The surface covered by this antibody Fv is built mostly from strands and loops, with aromatic and aliphatic side chains set among charged ones. It belongs to a bacterial oxidized purine nucleoside triphosphate hydrolase. The structures here were modelled, and every effect on binding came from a calculation on the interface rather than from an experiment.

Target: MQVPLLINDVDWNNWRPDDHAVLCFLRSDCRLLLIHKKRGLGKGKINGPGGRIEPGESARAAAIRETREEVGLTPIEPRARGELSFLFSSGYGMHVRVFFAERWSGELTETDEARPFWCPFSEIPYDRMWADDRLWLPQALQGHHFRGRFTFDGDTMLDYAIEPSAGGNQSR

Starting design: VH: EVQLQQSGAELVKPGASVKLSCTSSGFSLTTGILQWVKQRPEEGLEWIGRIKTGSGEIKYDPKFQGKATITVDTSSNTAYLQLNSLTSEDTALYYCTRIQMWRGPQMSYWGQGTLVTVSA VL: DIQMTQSPASLSASVGETVTITCRASGNIGKTLSWFQQKQGKSPQLLVYSVSNLEDGVPSRFSGSGSGTQYSLKINSLQPEDFGTYYCQHSSLNGDTFGGGTKLEIK

Folding the sequences together gives this model.
Amino acid sequence: MQVPLLINDVDWNNWRPDDHAVLCFLRSDCRLLLIHKKRGLGKGKINGPGGRIEPGESARAAAIRETREEVGLTPIEPRARGELSFLFSSGYGMHVRVFFAERWSGELTETDEARPFWCPFSEIPYDRMWADDRLWLPQALQGHHFRGRFTFDGDTMLDYAIEPSAGGNQSR
Amino acid sequence: EVQLQQSGAELVKPGASVKLSCTSSGFSLTTGILQWVKQRPEEGLEWIGRIKTGSGEIKYDPKFQGKATITVDTSSNTAYLQLNSLTSEDTALYYCTRIQMWRGPQMSYWGQGTLVTVSA
Amino acid sequence: DIQMTQSPASLSASVGETVTITCRASGNIGKTLSWFQQKQGKSPQLLVYSVSNLEDGVPSRFSGSGSGTQYSLKINSLQPEDFGTYYCQHSSLNGDTFGGGTKLEIK
């Protein structure tokens, strides 16, 4: 197996993702909005709302659009908190920008893509989520900015590195 | 609707070159991975190579190094496969295919195939 | 380079039967194994990715399994529309490899 097993074996300075995506977590009173994924990669897992960034679309705009499409809520002033870089054993690369919002409009709705639920921070079901989430989500909930890099074989995490990042992401 | 539309059948002489096209509608070739696959009559699938359309990075199967050239024109949303120095062994159906993953439906799109016939 | 050996090369079965198609890799490939179906005169279509995940719209009578070097596609209660040729595929940083194919014919 020729899988890049260690983060330090990847030339991250020259790494380019094949796709760009967002996650957008809505939070209120120590509760986080999560979804049961109904379709696609990660089907059957619990995740935050999110999806691919479309051509010509900012990450912030994608976070707003994907949340509305998946759960019926439109985040107000979502703020970037960090980023995640994933390299899969297949050679596929994904870059994810992570947003949080504390206010929104609209009505929470189950869709063909997702079944949403509110989850207390202390009850977040990491065992049903992607393996990396337990490594960065707790600090993100505390307001810390982060950059995570991960190698995966399917849904199995092989290695990772997480570091603090500069506060205030200016591009959305 | 998401679709990969390939150019029409080609009848070419040995020694010539041909350039096949694969045009994407419903999604952009500015990101993702596009691949080319060969299928000779009554035979299985052979991977030719792939291009990471955002970065331009290309990988070929060693059998096709020098035979095939993959390019993409993001402004026309079209990928190309050029085949050089054609022989009867190059008579085949050629597919373009694309896989996009993550946070939505897992999708695998295949073009309808382009038949290349090499005949004297 | 990884080579994929698929068996059987052809298989005859009746509607309602359960069939299993296997794919062996020349080395450990982890979870980067997909299954495709190709009906006569049509483009291949993805059935299973990452060993066991069904593509959207694929009937639950299909299932994938395996690890290491041995992988299988199982079709329960075979239907008339299931006849065609099946291919496994491995993807890696160095490129992709298809198995030789299994032609599934109606008995």
């Amino acid at each position: 197996m020729q899988v890049p097993l260690l983060i330090n074996d990847v030339d991250w300075n020259n790494w380019r993702p094949d796709d760009h995506a967002v996650l957008c977590f809505l939070r209120s009173d120590c509760r986080l909005l999560l979804i049961h994924k109904k379709r696609g990669l990660g089907k059957g897992k619990i995740n935050g709302p999110g999806g691919r960034i479309e051509p010509g679309e900012s990450a912030r705009a994608a976070a707003i659009r994907e949340t509305r499409e998946e759960v019926g809520l439109t985040p107000i002033e979502p703020r970037a908190r960090g980023e995640l870089s994933f390299l899969f054993s297949s050679g596929y690369g994904m870059h994810v920008r992570v947003f949080f919002a504390e206010r929104w409009s609209g009505e929470l709705t189950e869709t063909d893509e997702a079944r949403p639920f509110w989850c207390p921070f202390s009850e977040i079901p990491y065992d049903r989520m992607w393996a990396d989430d337990r490594l960065w989500l707790p600090q993100a909930l505390q307001g810390h900015h982060f950059r995570g890099r991960f190698t995966f074989d399917g849904d199995t995490m092989l290695d990772y590195a997480i570091e603090p990042s500069a506060g205030g992401n200016q591009s959305r | 609707e998401v679709q990969l539309q390939q150019s029409g059948a080609e009848l070419v002489k040995p020694g010539a070159s041909v350039k096949l096209s694969c045009t994407s509608s419903g999604f952009s070739l500015t990101t993702g991975i596009l691949q080319w696959v060969k299928q000779r009559p009554e035979e299985g699938l052979e991977w030719i190579g792939r291009i990471k359309t955002g970065s331009g990075e290309i990988k070929y199967d060693p059998k096709f190094q020098g035979k095939a050239t993959i390019t993409v024109d993001t402004s026309s949303n079209t990928a190309y496969l050029q085949l050089n120095s054609l022989t009867s062994e190059d008579t085949a159906l050629y597919y373009c295919t694309r896989i996009q993953m993550w946070r939505g439906p897992q999708m695998s799109y295949w073009g309808q195939g382009t038949l290349v016939t090499v005949s004297a | 380079d990884i080579q994929m050996t698929q068996s059987p090369a052809s298989l005859s079965a009746s509607v309602g039967e359960t069939v299993t198609i296997t794919c062996r890799a020349s080395g450990n490939i982890g979870k980067t194994l997909s299954w495709f179906q190709q009906k006569q005169g049509k483009s291949p279509q993805l059935l299973v990715y990452s060993v066991s995940n069904l593509e959207d719209g694929v009937p639950s009578r299909f299932s994938g399994s395996g690890s290491g070097t041995q992988y299988s596609l199982k079709i329960n209660s075979l239907q008339p529309e299931d006849f065609g040729t099946y291919y496994c595929q491995h993807s890696s940083l160095n490129g992709d490899t298809f198995g030789g194919g299994t032609k599934l014919e109606i008995k």

Numbering runs sequentially along each chain. Antibody residues are labelled heavy or light, and all others belong to the target.

At the start, heavy CDR-H1 and CDR-H2 met D18 and D19, while CDR-H3 reached Y92, M94 and N47. The light chain covered S89 to G91 and D153 to T156. Each step was built on the best design so far and compared with it.

## Step 1: light S92L

Light S92, in CDR-L3, grazed S89, S90 and G91. Replacing it with leucine was predicted to diminish binding sharply. The variant could not be placed reliably on the target, so its contacts were unknown. Leucine may have been too bulky beside this loop. Serine stayed.

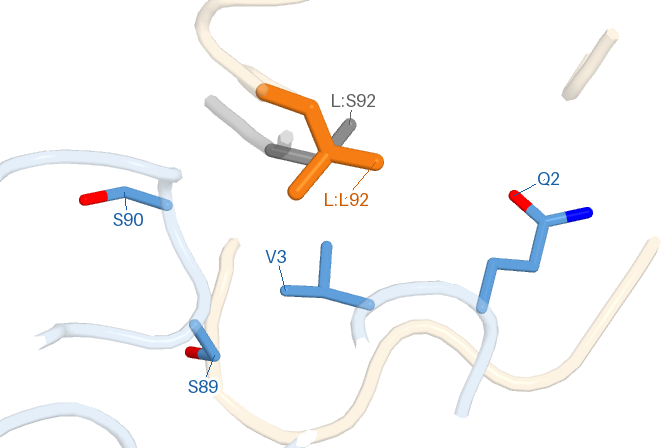
Light S92L near target Q2, V3, S89 and S90, with the old side chain in gray, the new one in orange and target residues in blue. Throughout, dashed lines are the polar contacts of just the one model drawn; the discussion ignores those that don't recur across predictions.

## Step 2: light K31P

Light K31, in CDR-L1, made a salt bridge with D155, hydrogen bonded to T156 and lay against D153 and G154, with its backbone also bonding to D153. With proline here, the modelled interface deteriorated badly, and the edit was dropped. No dependable binding pose emerged. Proline has neither a backbone NH nor a polar side chain, so it probably could not sustain this network.

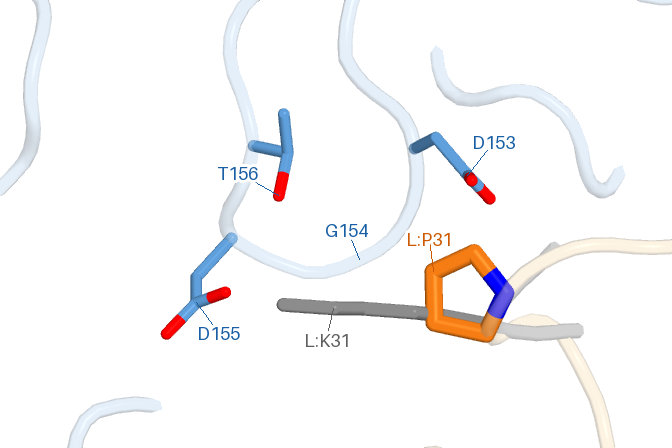
Light K31P, laid onto the earlier pose, beside target D153 to T156.

## Step 3: heavy G32S

Heavy G32, in CDR-H1, formed a backbone-to-backbone hydrogen bond with D18. The change to serine was computed to be strongly unfavorable and was not kept. The serine made no lasting contact, and light D56 came away from R39. Glycine may permit a backbone shape or close approach that even a small side chain prevents.

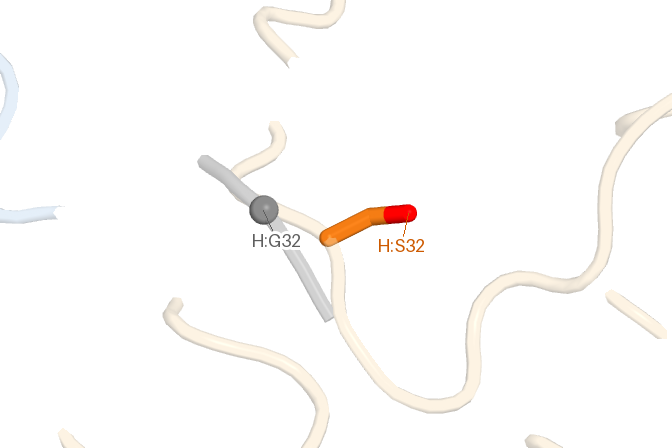
Heavy G32S, with the old binder laid onto the new pose and no target residue close enough to draw.

## Step 4: heavy S28W/T30S and light G30D

Heavy S28 rested on P55, which heavy T30 only brushed, and light G30 grazed D153. Together, the three edits were predicted to diminish binding greatly, and all were discarded. The model found no trustworthy arrangement for the complex. A bulky tryptophan at P55 or a new negative charge near D153 could have been responsible, but neither was tested alone.

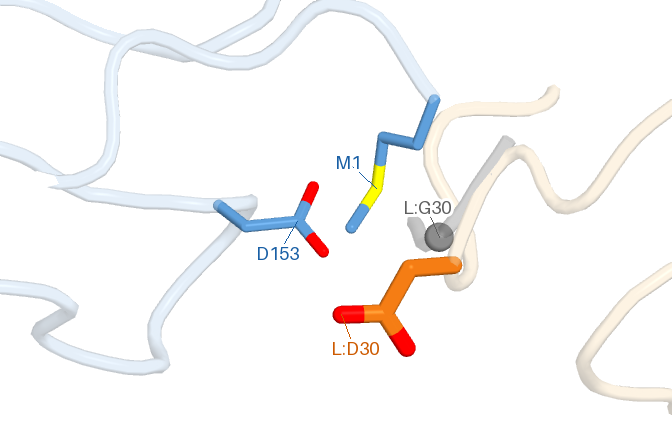
Light G30D, laid onto the earlier pose, near target M1 and D153.

## Step 5: light S50N

Light S50, in CDR-L2, had only a faint contact with G154. With asparagine, the modelled interface improved, making this the best design so far. The new residue lightly touched L41, G154 and D155, while light D56 lost its contact with R39. A longer polar side chain may suit the approach to D155, though such faint contacts explain little.

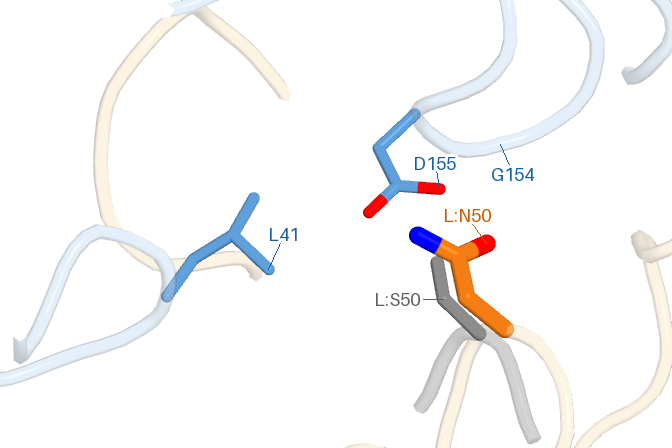
Light S50N among target L41, G154 and D155.

## Step 6: heavy Q100E

Heavy Q100, in CDR-H3, hydrogen bonded to R52. Swapping it for glutamate was predicted to boost binding, and the edit was carried forward. The hydrogen bond became a salt bridge. Since the two side chains are almost the same shape, the gain probably came from pairing a negative charge with the arginine.

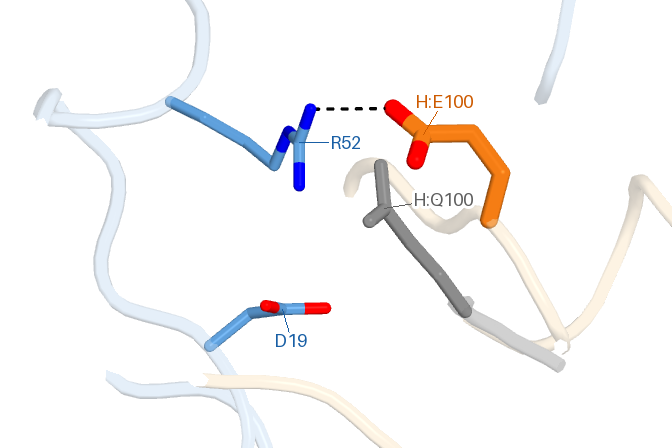
Heavy Q100E near target D19 and R52.

## Step 7: heavy S28T/P105A and light N94Y

Heavy S28 now barely reached P55, heavy P105 in CDR-H3 brushed L41, and light N94 in CDR-L3 had no consistent partner. The combination left predicted binding about the same and was not adopted.

Heavy A105 settled on W130, light Y94 lay against M1 and bonded to its backbone, and heavy T28 made no stable contact. The pose also shifted. CDR-H1 gained contacts with P55, R52 and D19 but lost those with D18, so gains and losses may have cancelled.

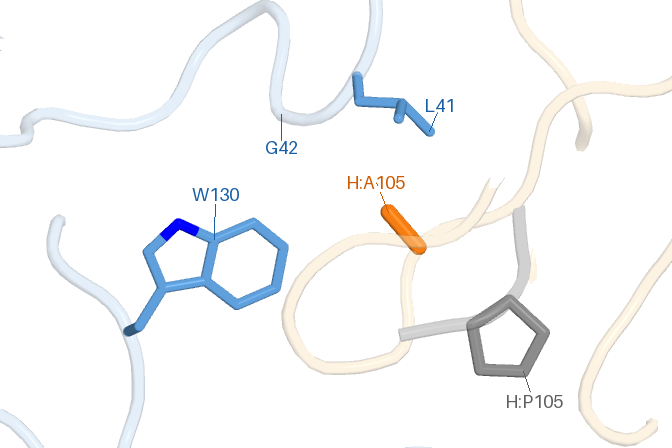
Heavy P105A near target L41, G42 and W130, with the old binder laid onto the new pose.

## Step 8: heavy P105A/Q106M

Heavy P105 again started out brushing L41, while its neighbor heavy Q106 held no regular contact. This pair was computed to be favorable, and both edits were kept.

Heavy A105 packed against L41 and W130, whereas heavy M106 only skimmed L41. Heavy E100 and heavy M107 also closed in on L41, although contacts elsewhere with Y92, R16 and S90 were lost. Removing proline may have let the loop settle onto hydrophobic surface, but neither edit can take the credit alone.

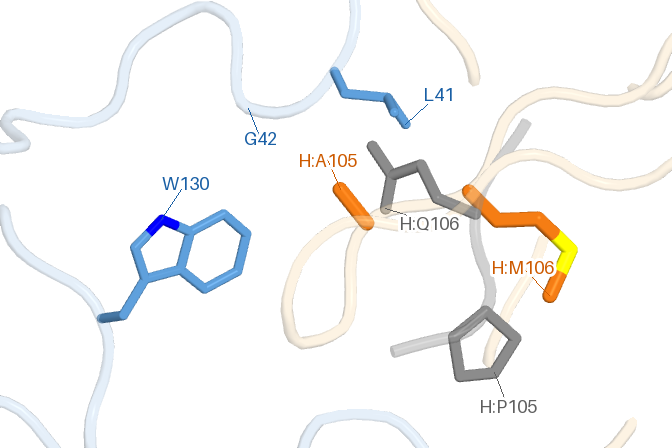
Heavy P105A/Q106M near target L41, G42 and W130, with the old binder laid onto the new pose.

## Step 9: heavy F27G/G104V and light K31Q

Heavy F27, in CDR-H1, lay against R52, and heavy G104, in CDR-H3, grazed F88 and W130. Light K31 still held D153, D155 and T156. The modelled interface improved with these three edits, and all were carried forward.

Heavy V104 packed against W130, F152 and D155, plausibly filling space that glycine had left empty. Light Q31 gave up the salt bridge but kept the bonds to D153 and T156, adding others to the backbone of D155 and T156. Heavy M101 gained F88, heavy R103 reached D132 and light T32 bonded to S89. Meanwhile, heavy G27 lost touch with the target and heavy E100 lost its salt bridge to R52. The separate contributions of the edits remained unknown.

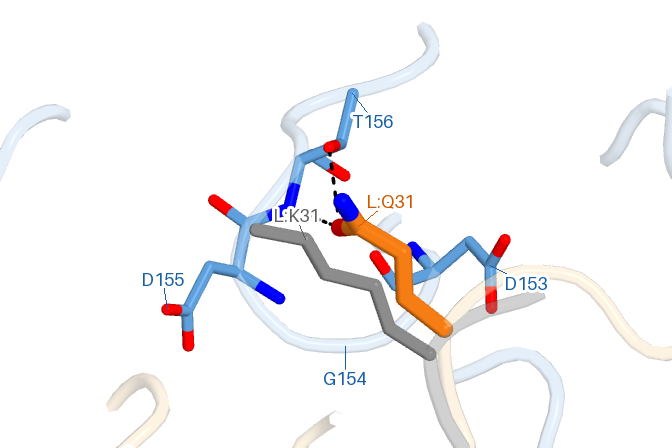
Light K31Q beside target D153 to T156.

## Step 10: light S92T

Light S92 sat at the edge of S89 and S90. Threonine was computed to be neutral, so serine remained. The new residue kept those faint contacts and added another with M1. Set beside the leucine in step 1, this suggested room for a small polar residue but perhaps not a larger hydrophobic one.

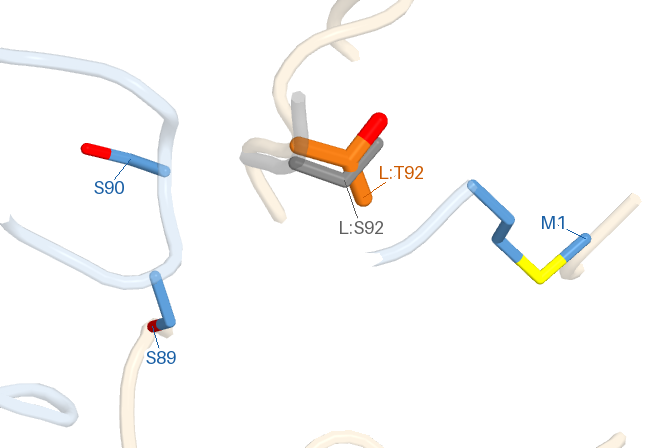
Light S92T near target M1, S89 and S90.

## Step 11: heavy E100Y

By now, heavy E100 only brushed L41 and R52. With tyrosine, the modelled interface was essentially unchanged, and the edit was set aside. The ring lay against R52, while light L93 lost contact with G91. Because the salt bridge had already gone, there was probably little to lose by removing the charge.

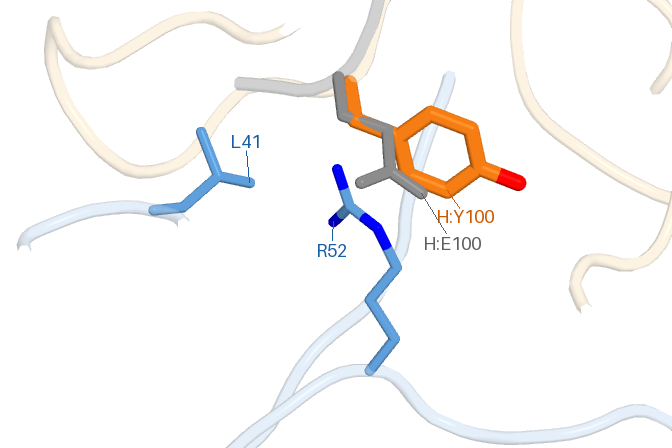
Heavy E100Y near target L41 and R52.

## Step 12: heavy R103Y

Heavy R103, in CDR-H3, packed against F86, W130 and D132 and formed salt bridges with D132 and D133. Tyrosine was predicted to diminish binding severely, so arginine stayed.

The tyrosine kept that packing, added F152 and hydrogen bonded to D132. Next door, heavy W102 traded V96 for G51, and heavy V104 gained F88. These additions apparently could not replace a positive charge between two aspartates.

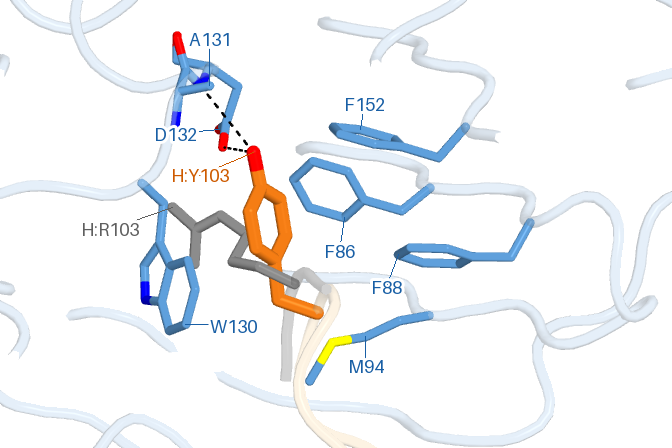
Heavy R103Y among target residues including F86, W130, D132 and F152.

## Step 13: heavy K52L and light N50P

Heavy K52, in CDR-H2, formed a salt bridge with D18 and bonded to the backbone of G91. Light N50 now rested on G154 and hydrogen bonded to D155. The two edits together were computed to be highly unfavorable and were rejected.

Heavy L52 still touched D18, and light P50 touched G154 and D155, but their polar bonds were gone. CDR-H1 also lost its hydrogen bonds to D18 and D19, though heavy S55 and light T32 made new ones to D18 and D153. Putting nonpolar residues against aspartates was a likely cause, with the share of each edit unresolved.

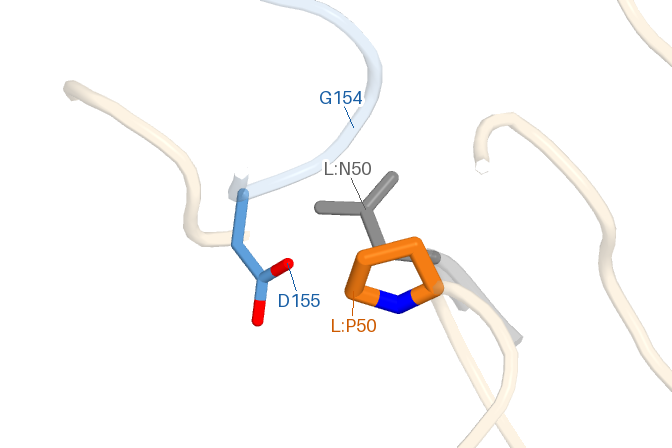
Light N50P beside target G154 and D155.

## Step 14: light D56G

Light D56, in CDR-L2, formed a salt bridge with K43. Predicted binding hardly moved when it became glycine, and aspartate was retained. The glycine made no lasting contact. The lost bridge may have been exposed to water, where charge pairs often contribute little.

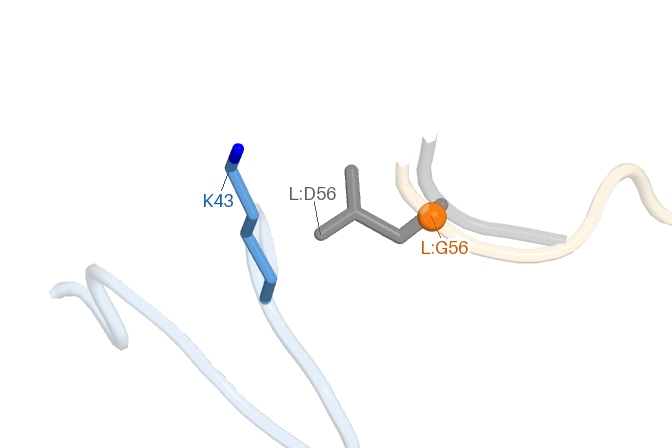
Light D56G near target K43.

## Step 15: light N28V/G30L/Q31N

In CDR-L1, light N28 grazed Q2 and light G30 grazed D153, while light Q31 bonded to D153, D155 and T156. The modelled interface deteriorated, and the edits were not kept.

Light V28 lost contact, and light L30 packed on S89 and D153. Light N31 held D153 but no longer bonded to D155 or T156, and light T32 lost its hydrogen bonds to S89 and D153. Asparagine may have been too short, although the other edits could also have displaced the loop.

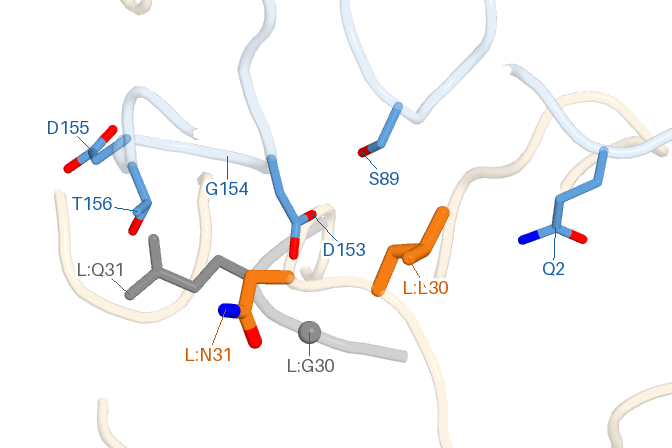
Light G30L/Q31N near target Q2, S89 and D153 to T156.

## What this target wants

The best design overall came from step 9, carrying heavy F27G/Q100E/G104V/P105A/Q106M and light K31Q/S50N. Its interface was modelled with confidence, and it was predicted to bind far better than the start.

Final design: VH: EVQLQQSGAELVKPGASVKLSCTSSGGSLTTGILQWVKQRPEEGLEWIGRIKTGSGEIKYDPKFQGKATITVDTSSNTAYLQLNSLTSEDTALYYCTRIEMWRVAMMSYWGQGTLVTVSA VL: DIQMTQSPASLSASVGETVTITCRASGNIGQTLSWFQQKQGKSPQLLVYNVSNLEDGVPSRFSGSGSGTQYSLKINSLQPEDFGTYYCQHSSLNGDTFGGGTKLEIK

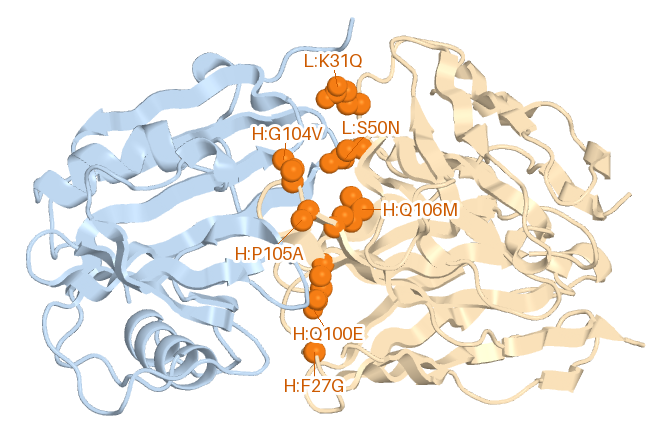
The final complex, with the target in pale blue, the binder in pale orange and side chains that differ from the start as orange spheres.

The predictions favored a largely hydrophobic CDR-H3 carrying a well-placed positive charge. Heavy W102 lay among A21, L23, L41, M94, V96 and W130, although it was never varied. Compact heavy V104 and heavy A105, both introduced alongside other edits, covered W130. The clearest single requirement in this loop was arginine at heavy 103, facing D132 and D133.

Around that core, the predictions favored polar partners for the target's aspartates. D18 was held by the backbone of heavy G32 and, on less direct evidence, suited the lysine at heavy 52. The stretch from D153 to T156 suited asparagine at light 50 and a long polar side chain, lysine or glutamine, at light 31.

The changes to avoid were proline at light 31, serine in place of heavy G32, leucine at light 92 and, more generally, giving up polar bonds to these aspartates for extra packing. Light 56 and, in the final setting, heavy 100 tolerated the substitutions tried, so not every charged residue at this interface was predicted to matter.